Client: The target is a bacterial protein containing a type I restriction enzyme R protein N-terminal domain: MNYSLESITEIISNSVSLLQIQQPMLFIQDNDISEETVSTTLHAFLSPNFPEYHLNCEYNRMTDENGNQISKRIHRNPNAKNPSLVLPDIIVHHQEDGRHNLLVIEIKMAWKNREKEEDYNKLIGYTSELRYKYGLYLELGEQGITEMTWFQNGKKI

The starting design is a 67-residue minibinder: EERLSESQRELFIMFIEAAMEEMGDTELLRKTLRAARGGLTYAESRRYKREVLEEYREWRARERRRR

Here is the predicted structure of the unmutated complex.
């Protein structure tokens, strides 16, 4: 099954819409629900639309060309001298084969978005260094999605 | 114009049915469910989603005032 950017956008947008109705407590600023809870819950809503893939939260490993398990590392900004360990919020990939990195998502709640540039820099690294086909900065506020910013080939698109 | 795949349509229908469970079978929700069962383009999915979420937010505001 081919996944276009438009099709992935609709999967994510419809999944967030379902989540808003089924679990509205997650979207209330005063409830202060953790981003980890939001990420893991959204990941479960996404899974049925990516049946050819594994969806994982904070998955720290990857499979290299020789089949070995190694840590995920990227340069976390353009000025970093050395790559650092990273834990992406949600990935859509194959656990046993590093050649099928479809999507990586970094999630931020709108009231905690002061450092979104750090997430943008990670998504640049994910889509250039770790070869995720699409990277998404997904910002969620009380009314639902407040920002969807896409990255491909190390660039905001 | 591309249409939702079968699994995307099922997800969208789940969203509509969740809204019906909360608000009841409003005129918009019945119309949207019929359209989804016949298949939606991505543009139609975006338009209906926006309309349904707007109706849901208004419904929730009314429910808060009653409580």
């Amino acid at each position: 099954m081919n996944y276009s950017l438009e099709s992935i956008t609709e999967i994510i947008s419809n999944s967030v819409s379902l989540l808003q109705i089924q679990q509205p407590m997650l979207f209330i600023q005063d409830n202060d629900i953790s981003e980890e809870t939001v990420s893991t819950t959204l990941h479960a809503f996404l899974s049925p639309n990516f049946p050819e893939y594994h969806l994982n939260c904070e998955y720290n490993r990857m499979t290299d060309e020789n089949g070995n398990q190694i840590s995920k590392r990227i340069h976390r900004n353009p000025n970093a001298k050395n790559p650092s360990l990273v834990l992406p919020d949600i990935i859509v990939h194959h656990q046993e084969d590093g050649r099928h990195n479809l999507l990586v998502i970094e999630i931020k709640m709108a009231w905690k978005n002061r450092e979104k540039e750090e997430d943008y820099n990670k998504l640049i690294g994910y889509t250039s260094e770790l070869r995720y086909k699409y990277g998404l900065y997904l910002e969620l506020g009380e009314q639902g999605i407040t920002e969807m910013t896409w990255f491909q080939n190390g660039k905001k698109i | 114009e591309e249409r939702l795949s079968e699994s995307q349509r099922e997800l969208f229908i789940m969203f509509i049915e969740a809204a019906m469970e909360e608000m009841g079978d409003t005129e918009l929700l019945r119309k949207t469910l019929r359209a989804a069962r016949g298949g939606l383009t991505y543009a139609e999915s975006r338009r209906y989603k926006r309309e349904v979420l707007e109706e849901y937010r208004e419904w929730r505001a009314r429910e808060r005032r009653r409580r």

How does it sit?

Consultant: All structures and binding effects here are predictions, so experiments might disagree. The binder's first and third helices face the target. In the first, Gln8, Leu11, Met14 and Phe15 cover a strip including target Ile11, Leu18 and Ile21. In the third, Ser45, Arg46 and Lys49 make polar contacts around target Glu10.

Client: Is alanine 18 to serine tolerated without loss of affinity?

Consultant: No, predicted affinity falls sharply. In the first helix, Ala18 grazes target Leu18, Ile21 and Gln22. Serine rests against Ile21 and hydrogen-bonds to Gln22, but binder Leu11, Ser45 and Leu53 lose contacts, suggesting that accommodating the hydroxyl disturbs the wider fit.

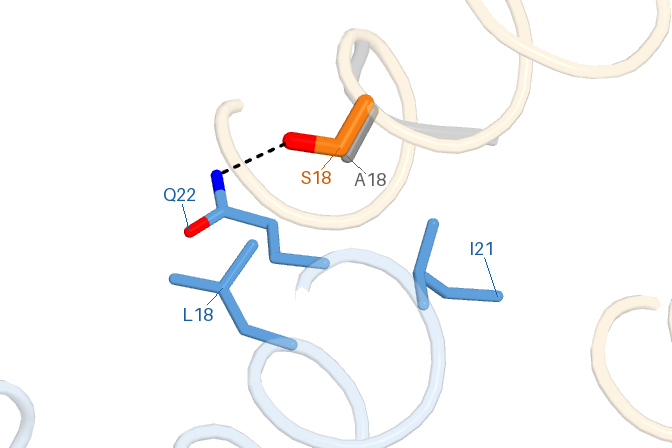
Alanine 18 to serine, with the old side chain gray, the new one orange, and target Leu18, Ile21 and Gln22 blue. The close-ups each come from a single predicted structure, whose polar contacts are dashed; a bond that most other predictions lack is treated as absent in the text.

Client: Does serine 7 to tryptophan cost us anything in binding?

Consultant: Yes, a large loss is predicted. Binder Ser7, early in the first helix, hydrogen-bonds to target Asn49. With tryptophan, the binder cannot be placed reliably, perhaps because the ring is too bulky here.

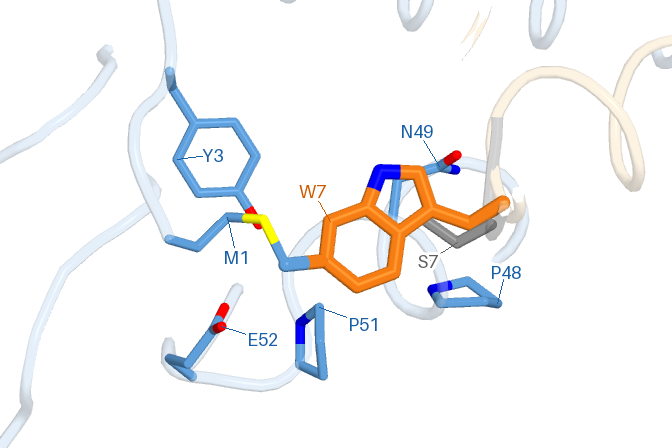
Serine 7 to tryptophan, with target Met1, Pro48 and Asn49 among the residues shown.

Client: With tyrosine 42 to phenylalanine, would the binder lose its grip?

Consultant: No, its modelled grip tightens, and this becomes the working design. Either ring, on the third helix, lies against target Glu6, Ser7 and Glu10, so the hydroxyl seems dispensable. Binder Arg57 loses a hydrogen bond to target Gln143, and the contacts do not explain the gain.

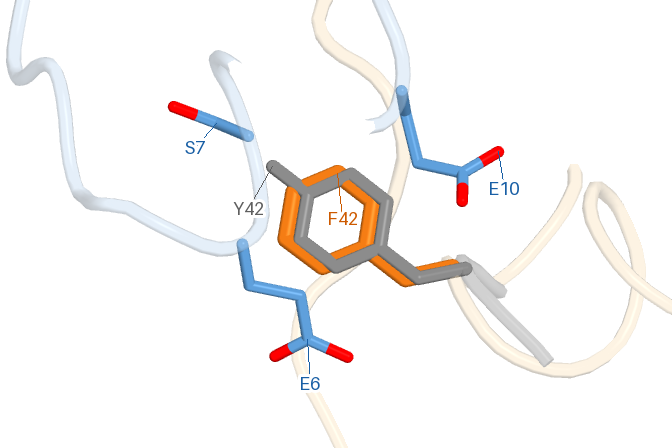
Tyrosine 42 to phenylalanine beside target Glu6, Ser7 and Glu10.

Client: Do leucine 4 to tyrosine and alanine 19 to isoleucine leave binding intact?

Consultant: No, together they impair predicted binding. Binder Leu4, in a loop, has no lasting contact, whereas tyrosine hydrogen-bonds to target Glu10 and Asn14. In the first helix, Ile19 settles against target Ile21, which alanine only skims. Binder Ser45 loses its bond to Asn14, and Lys49 trades its Glu10 salt bridge for hydrogen bonds. Tyrosine may be competing for their partners.

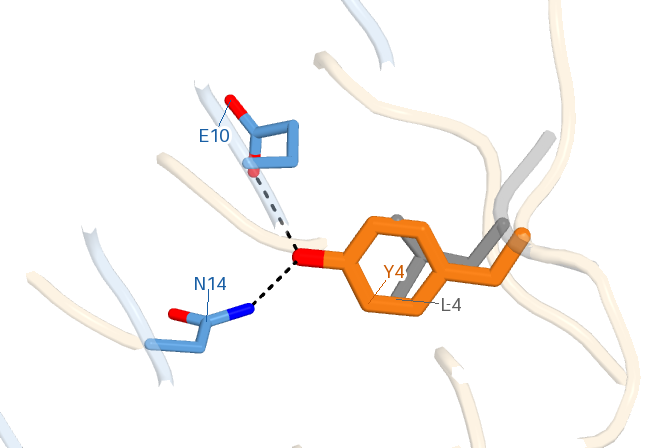
Leucine 4 to tyrosine beside target Glu10 and Asn14.

Client: Should phenylalanine 42 to glutamate be considered a gain-of-binding variant?

Consultant: No, computed binding drops steeply. Glutamate keeps none of the ring's packing against target Glu6, Ser7 and Glu10, and the binder sits differently. That acidic patch probably repels another negative charge.

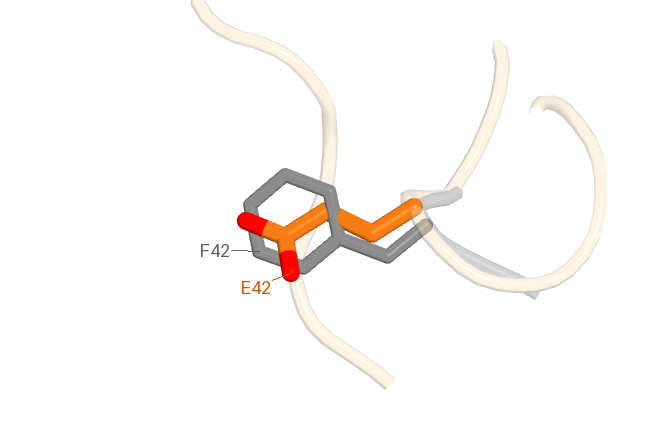
Phenylalanine 42 to glutamate, with the old binder overlaid on the new pose and no target residue near enough to draw.

Client: Is glutamine 8 to glutamate with glutamate 22 to leucine beneficial, detrimental or neutral?

Consultant: Strongly detrimental, by prediction. Both lie in the first helix. Glu8 still touches target Ser7 and Ile11, but the hydrogen bonds from binder positions 7 and 8 to target Asn49 disappear. Leu22, like glutamate, hardly reaches target Ile21. A charge beside hydrophobic Ile11 may be costly, though neither change is isolated.

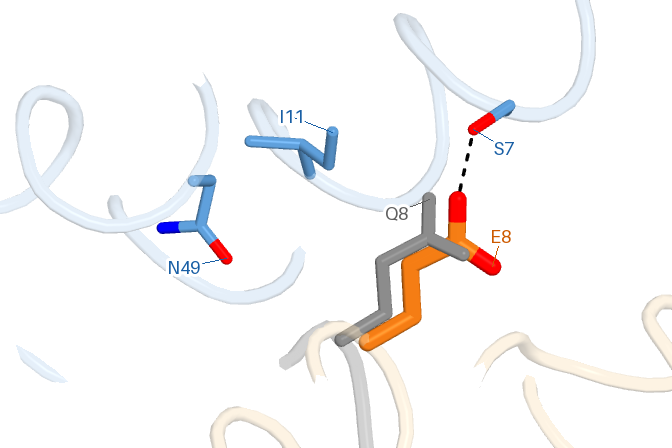
Glutamine 8 to glutamate with target Ser7, Ile11 and Asn49.

Client: Is serine 5 to phenylalanine tolerated?

Consultant: No, expected affinity is much lower. This loop serine has no stable partner, while phenylalanine reaches target Met1, and binder Gln8 and Arg57 gain hydrogen bonds. These added contacts leave the loss unexplained.

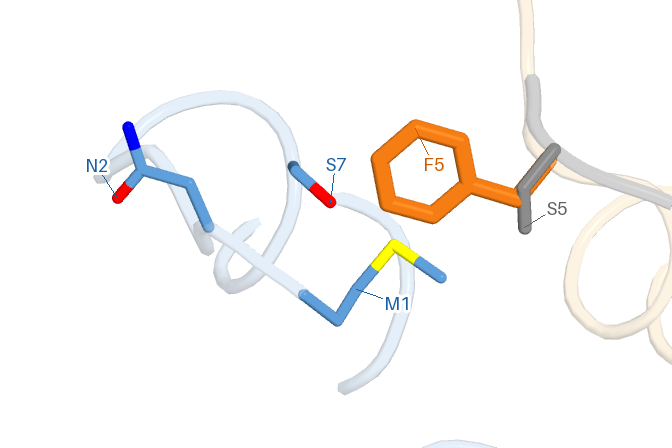
Serine 5 to phenylalanine with target Met1, Asn2 and Ser7.

Client: Does glutamate 1 to histidine cost any binding?

Consultant: Yes, predicted binding weakens. Neither residue at the binder's tip engages the target steadily, and binder Arg57 regains a hydrogen bond to target Gln143, so the contacts offer no clear cause.

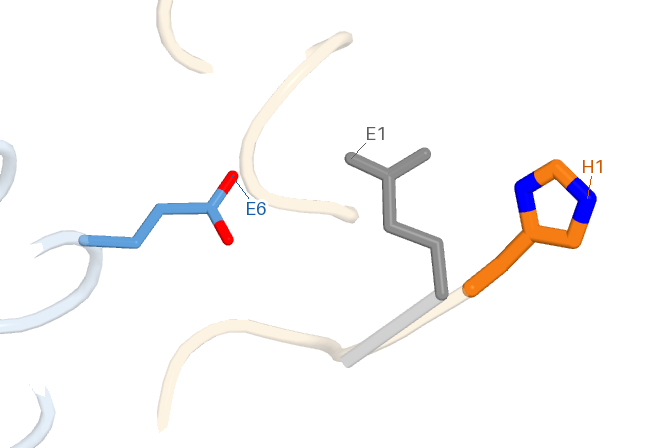
Glutamate 1 to histidine with target Glu6.

Client: Would alanine 19 to proline loosen the grip?

Consultant: Yes, the modelled grip loosens greatly. Alanine lightly brushes target Ile21, and with proline no dependable pose emerges. Proline lacks the backbone hydrogen that helical bonding needs, so it probably disrupts the first helix.

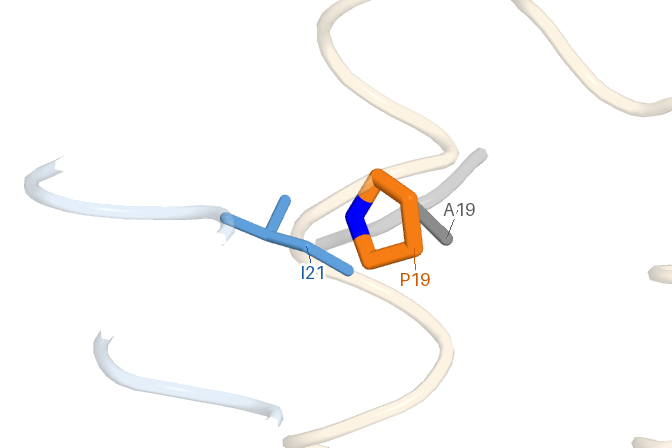
Alanine 19 to proline, overlaid on the earlier design's pose, with target Ile21.

Client: Does lysine 49 to glycine leave binding intact?

Consultant: No, computed binding suffers. From the third helix, lysine forms a salt bridge with target Glu10 and hydrogen-bonds to target Ser13 and Asn14. Glycine loses all of this, which suggests the long, positive side chain matters.

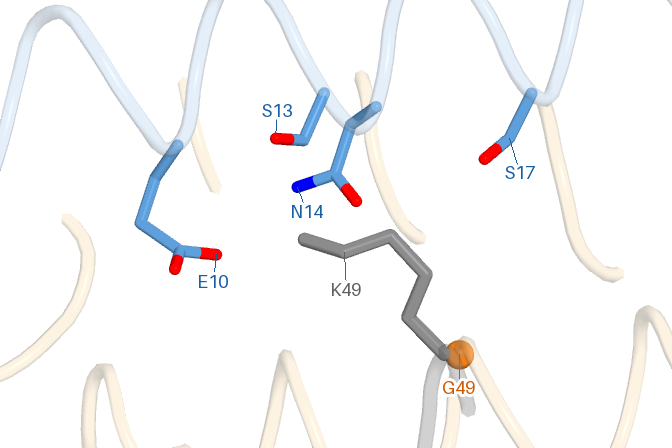
Lysine 49 to glycine with target Glu10, Ser13, Asn14 and Ser17.

Client: Is glutamine 8 to methionine with glutamate 22 to lysine a gain-of-binding variant?

Consultant: Yes, it gains predicted binding, and both changes join Phe42 in the working design. Met8 gives up glutamine's hydrogen bond to target Ser7 but nestles against target Met1, Ser7 and Ile11, keeping the backbone bond to Asn49. Lys22 leans on target Ile21, which glutamate scarcely meets. Both plausibly improve nonpolar packing, but neither can be credited separately.

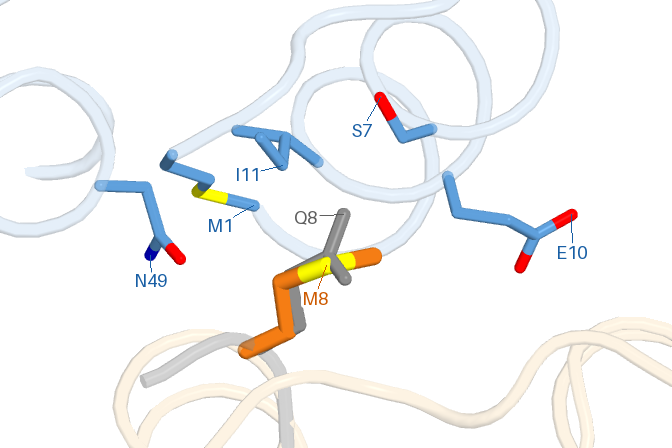
Glutamine 8 to methionine with target Met1, Ser7, Glu10, Ile11 and Asn49.

Client: Which label fits glutamate 1 to aspartate with serine 7 to proline: beneficial, detrimental or neutral?

Consultant: Neutral in the predictions, so the working design stays. Position 1 still has no steady contact. Pro7 replaces serine's hydrogen bond to target Asn49 with a backbone bond and packing. Proline is often accepted near the start of a helix, which may apply here.

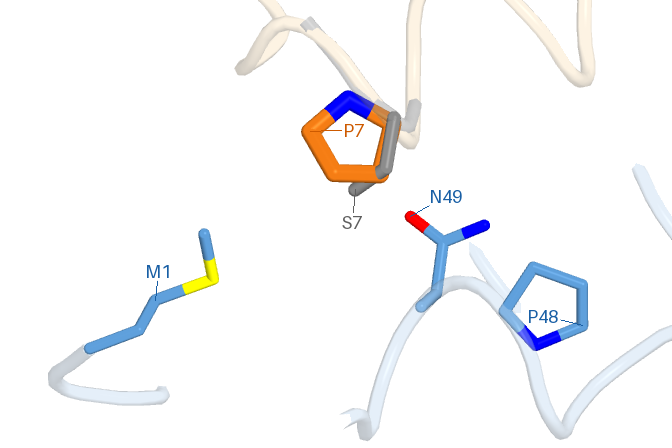
Serine 7 to proline with target Met1, Pro48 and Asn49.

Client: Is leucine 4 to tyrosine tolerated alongside phenylalanine 15 to leucine?

Consultant: No, predicted affinity declines. In the first helix, Phe15 spans target Ser17, Leu18 and Ile21, and the smaller leucine misses Ile21. Tyr4 again bonds to target Glu10 and Asn14, while binder Ser45 loses its Asn14 bond and Lys49 its salt bridge. Either change could contribute.

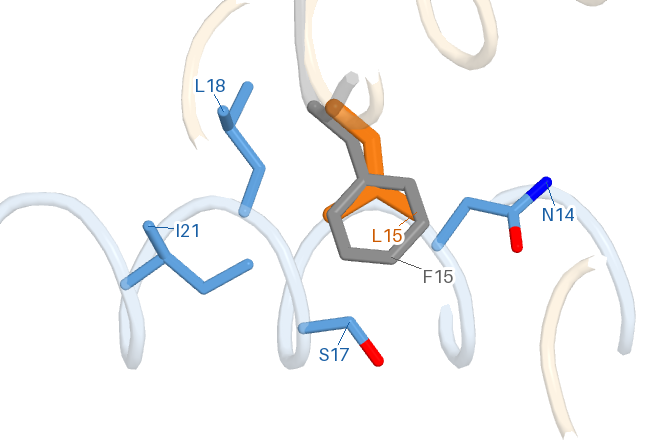
Phenylalanine 15 to leucine with target Asn14, Ser17, Leu18 and Ile21.

Client: Does phenylalanine 15 to leucine with serine 45 to glycine cost us anything?

Consultant: Yes, modelled binding is weaker. Leu15 again falls short of target Ile21. Glycine removes the third-helix serine's hydrogen bonds to target Glu10 and Asn14, and binder Lys49 loses its salt bridge. Both packing and polar losses may count.

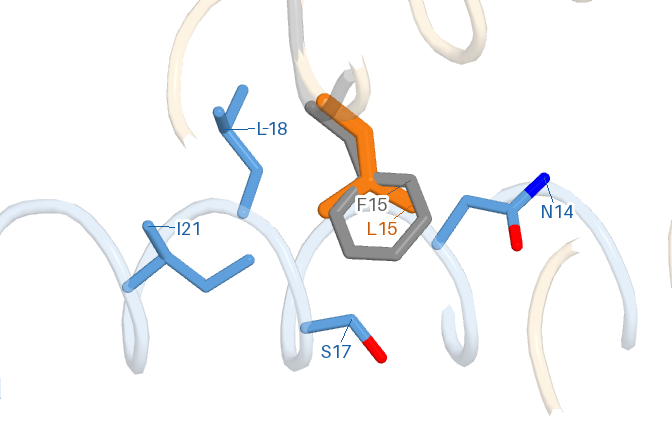
Phenylalanine 15 to leucine beside target Asn14, Ser17, Leu18 and Ile21.

Client: Would phenylalanine 15 to tryptophan with arginine 46 to phenylalanine lose grip?

Consultant: Yes, the expected grip is far looser, with no trustworthy placement. Tryptophan may crowd the surface Phe15 covers, while phenylalanine cannot replace the salt bridges from third-helix Arg46 to target Glu6 and Glu10. Their effects cannot be separated.

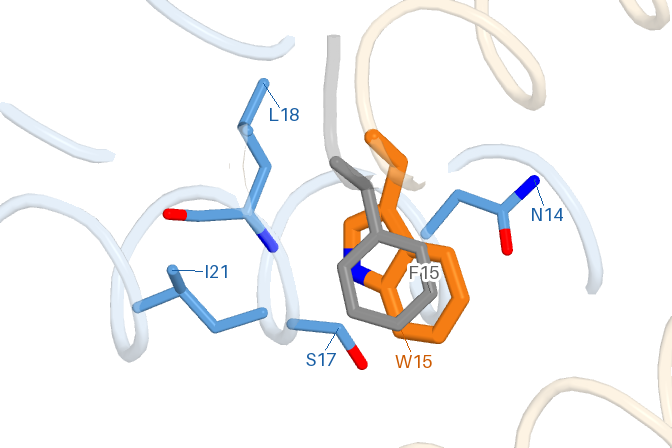
Phenylalanine 15 to tryptophan with target Asn14, Ser17, Leu18 and Ile21.

Client: Does leucine 4 to tyrosine alone leave binding intact?

Consultant: No, it severely impairs predicted binding. Unlike leucine, tyrosine bonds to target Glu10 and Asn14, but binder Lys49 stops packing against Asn14. Binder Ser45 loses its Asn14 bond, as in every Tyr4 variant, which supports competition for that site. Why the paired variants lose less is unclear.

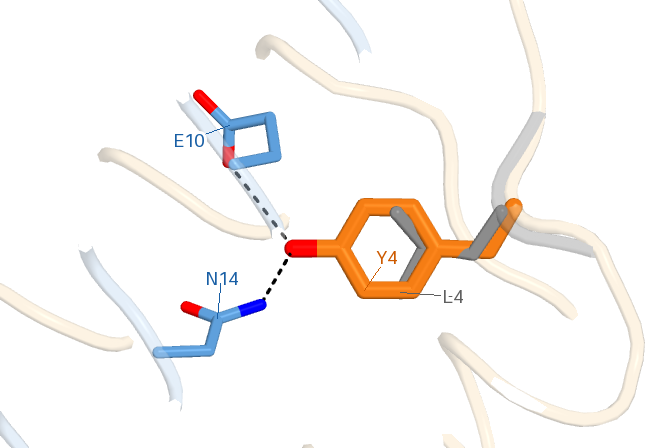
Leucine 4 to tyrosine with target Glu10 and Asn14.

Client: Which design is best overall?

Consultant: The working design carrying glutamine 8 to methionine, glutamate 22 to lysine and tyrosine 42 to phenylalanine. It is predicted to bind better than the start, with a confidently modelled interface: EERLSESMRELFIMFIEAAMEKMGDTELLRKTLRAARGGLTFAESRRYKREVLEEYREWRARERRRR

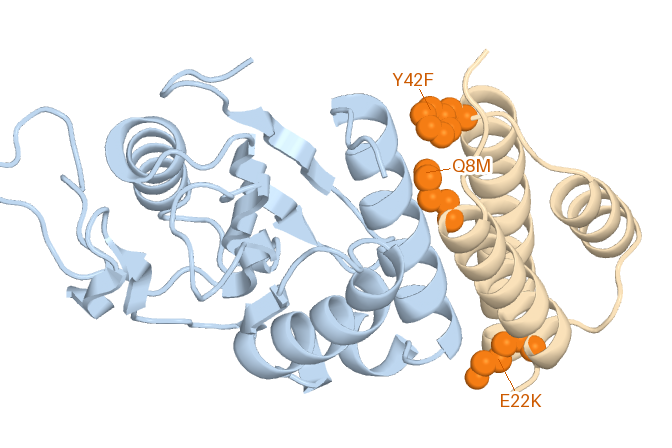
The final complex, with the target pale blue, the binder pale orange and the changed side chains as orange spheres.

Client: What does this target want from a binder?

Consultant: The predictions favor nonpolar packing along target Ile11, Leu18 and Ile21, with phenylalanine at binder position 15 and Met8 paired with Lys22. Against the patch around target Glu6, Glu10 and Asn14, they favor phenylalanine at 42, a small hydrogen-bonding residue at 45 and positive side chains at 46 and 49. They also favor keeping the bonds from positions 7 and 8 to target Asn49.

They disfavor negative charge at binder position 42 and possibly 8, large aromatics at 4, 5 and 7, serine at 18 and proline at 19. New contacts alone do not ensure a predicted gain, especially when established ones are displaced.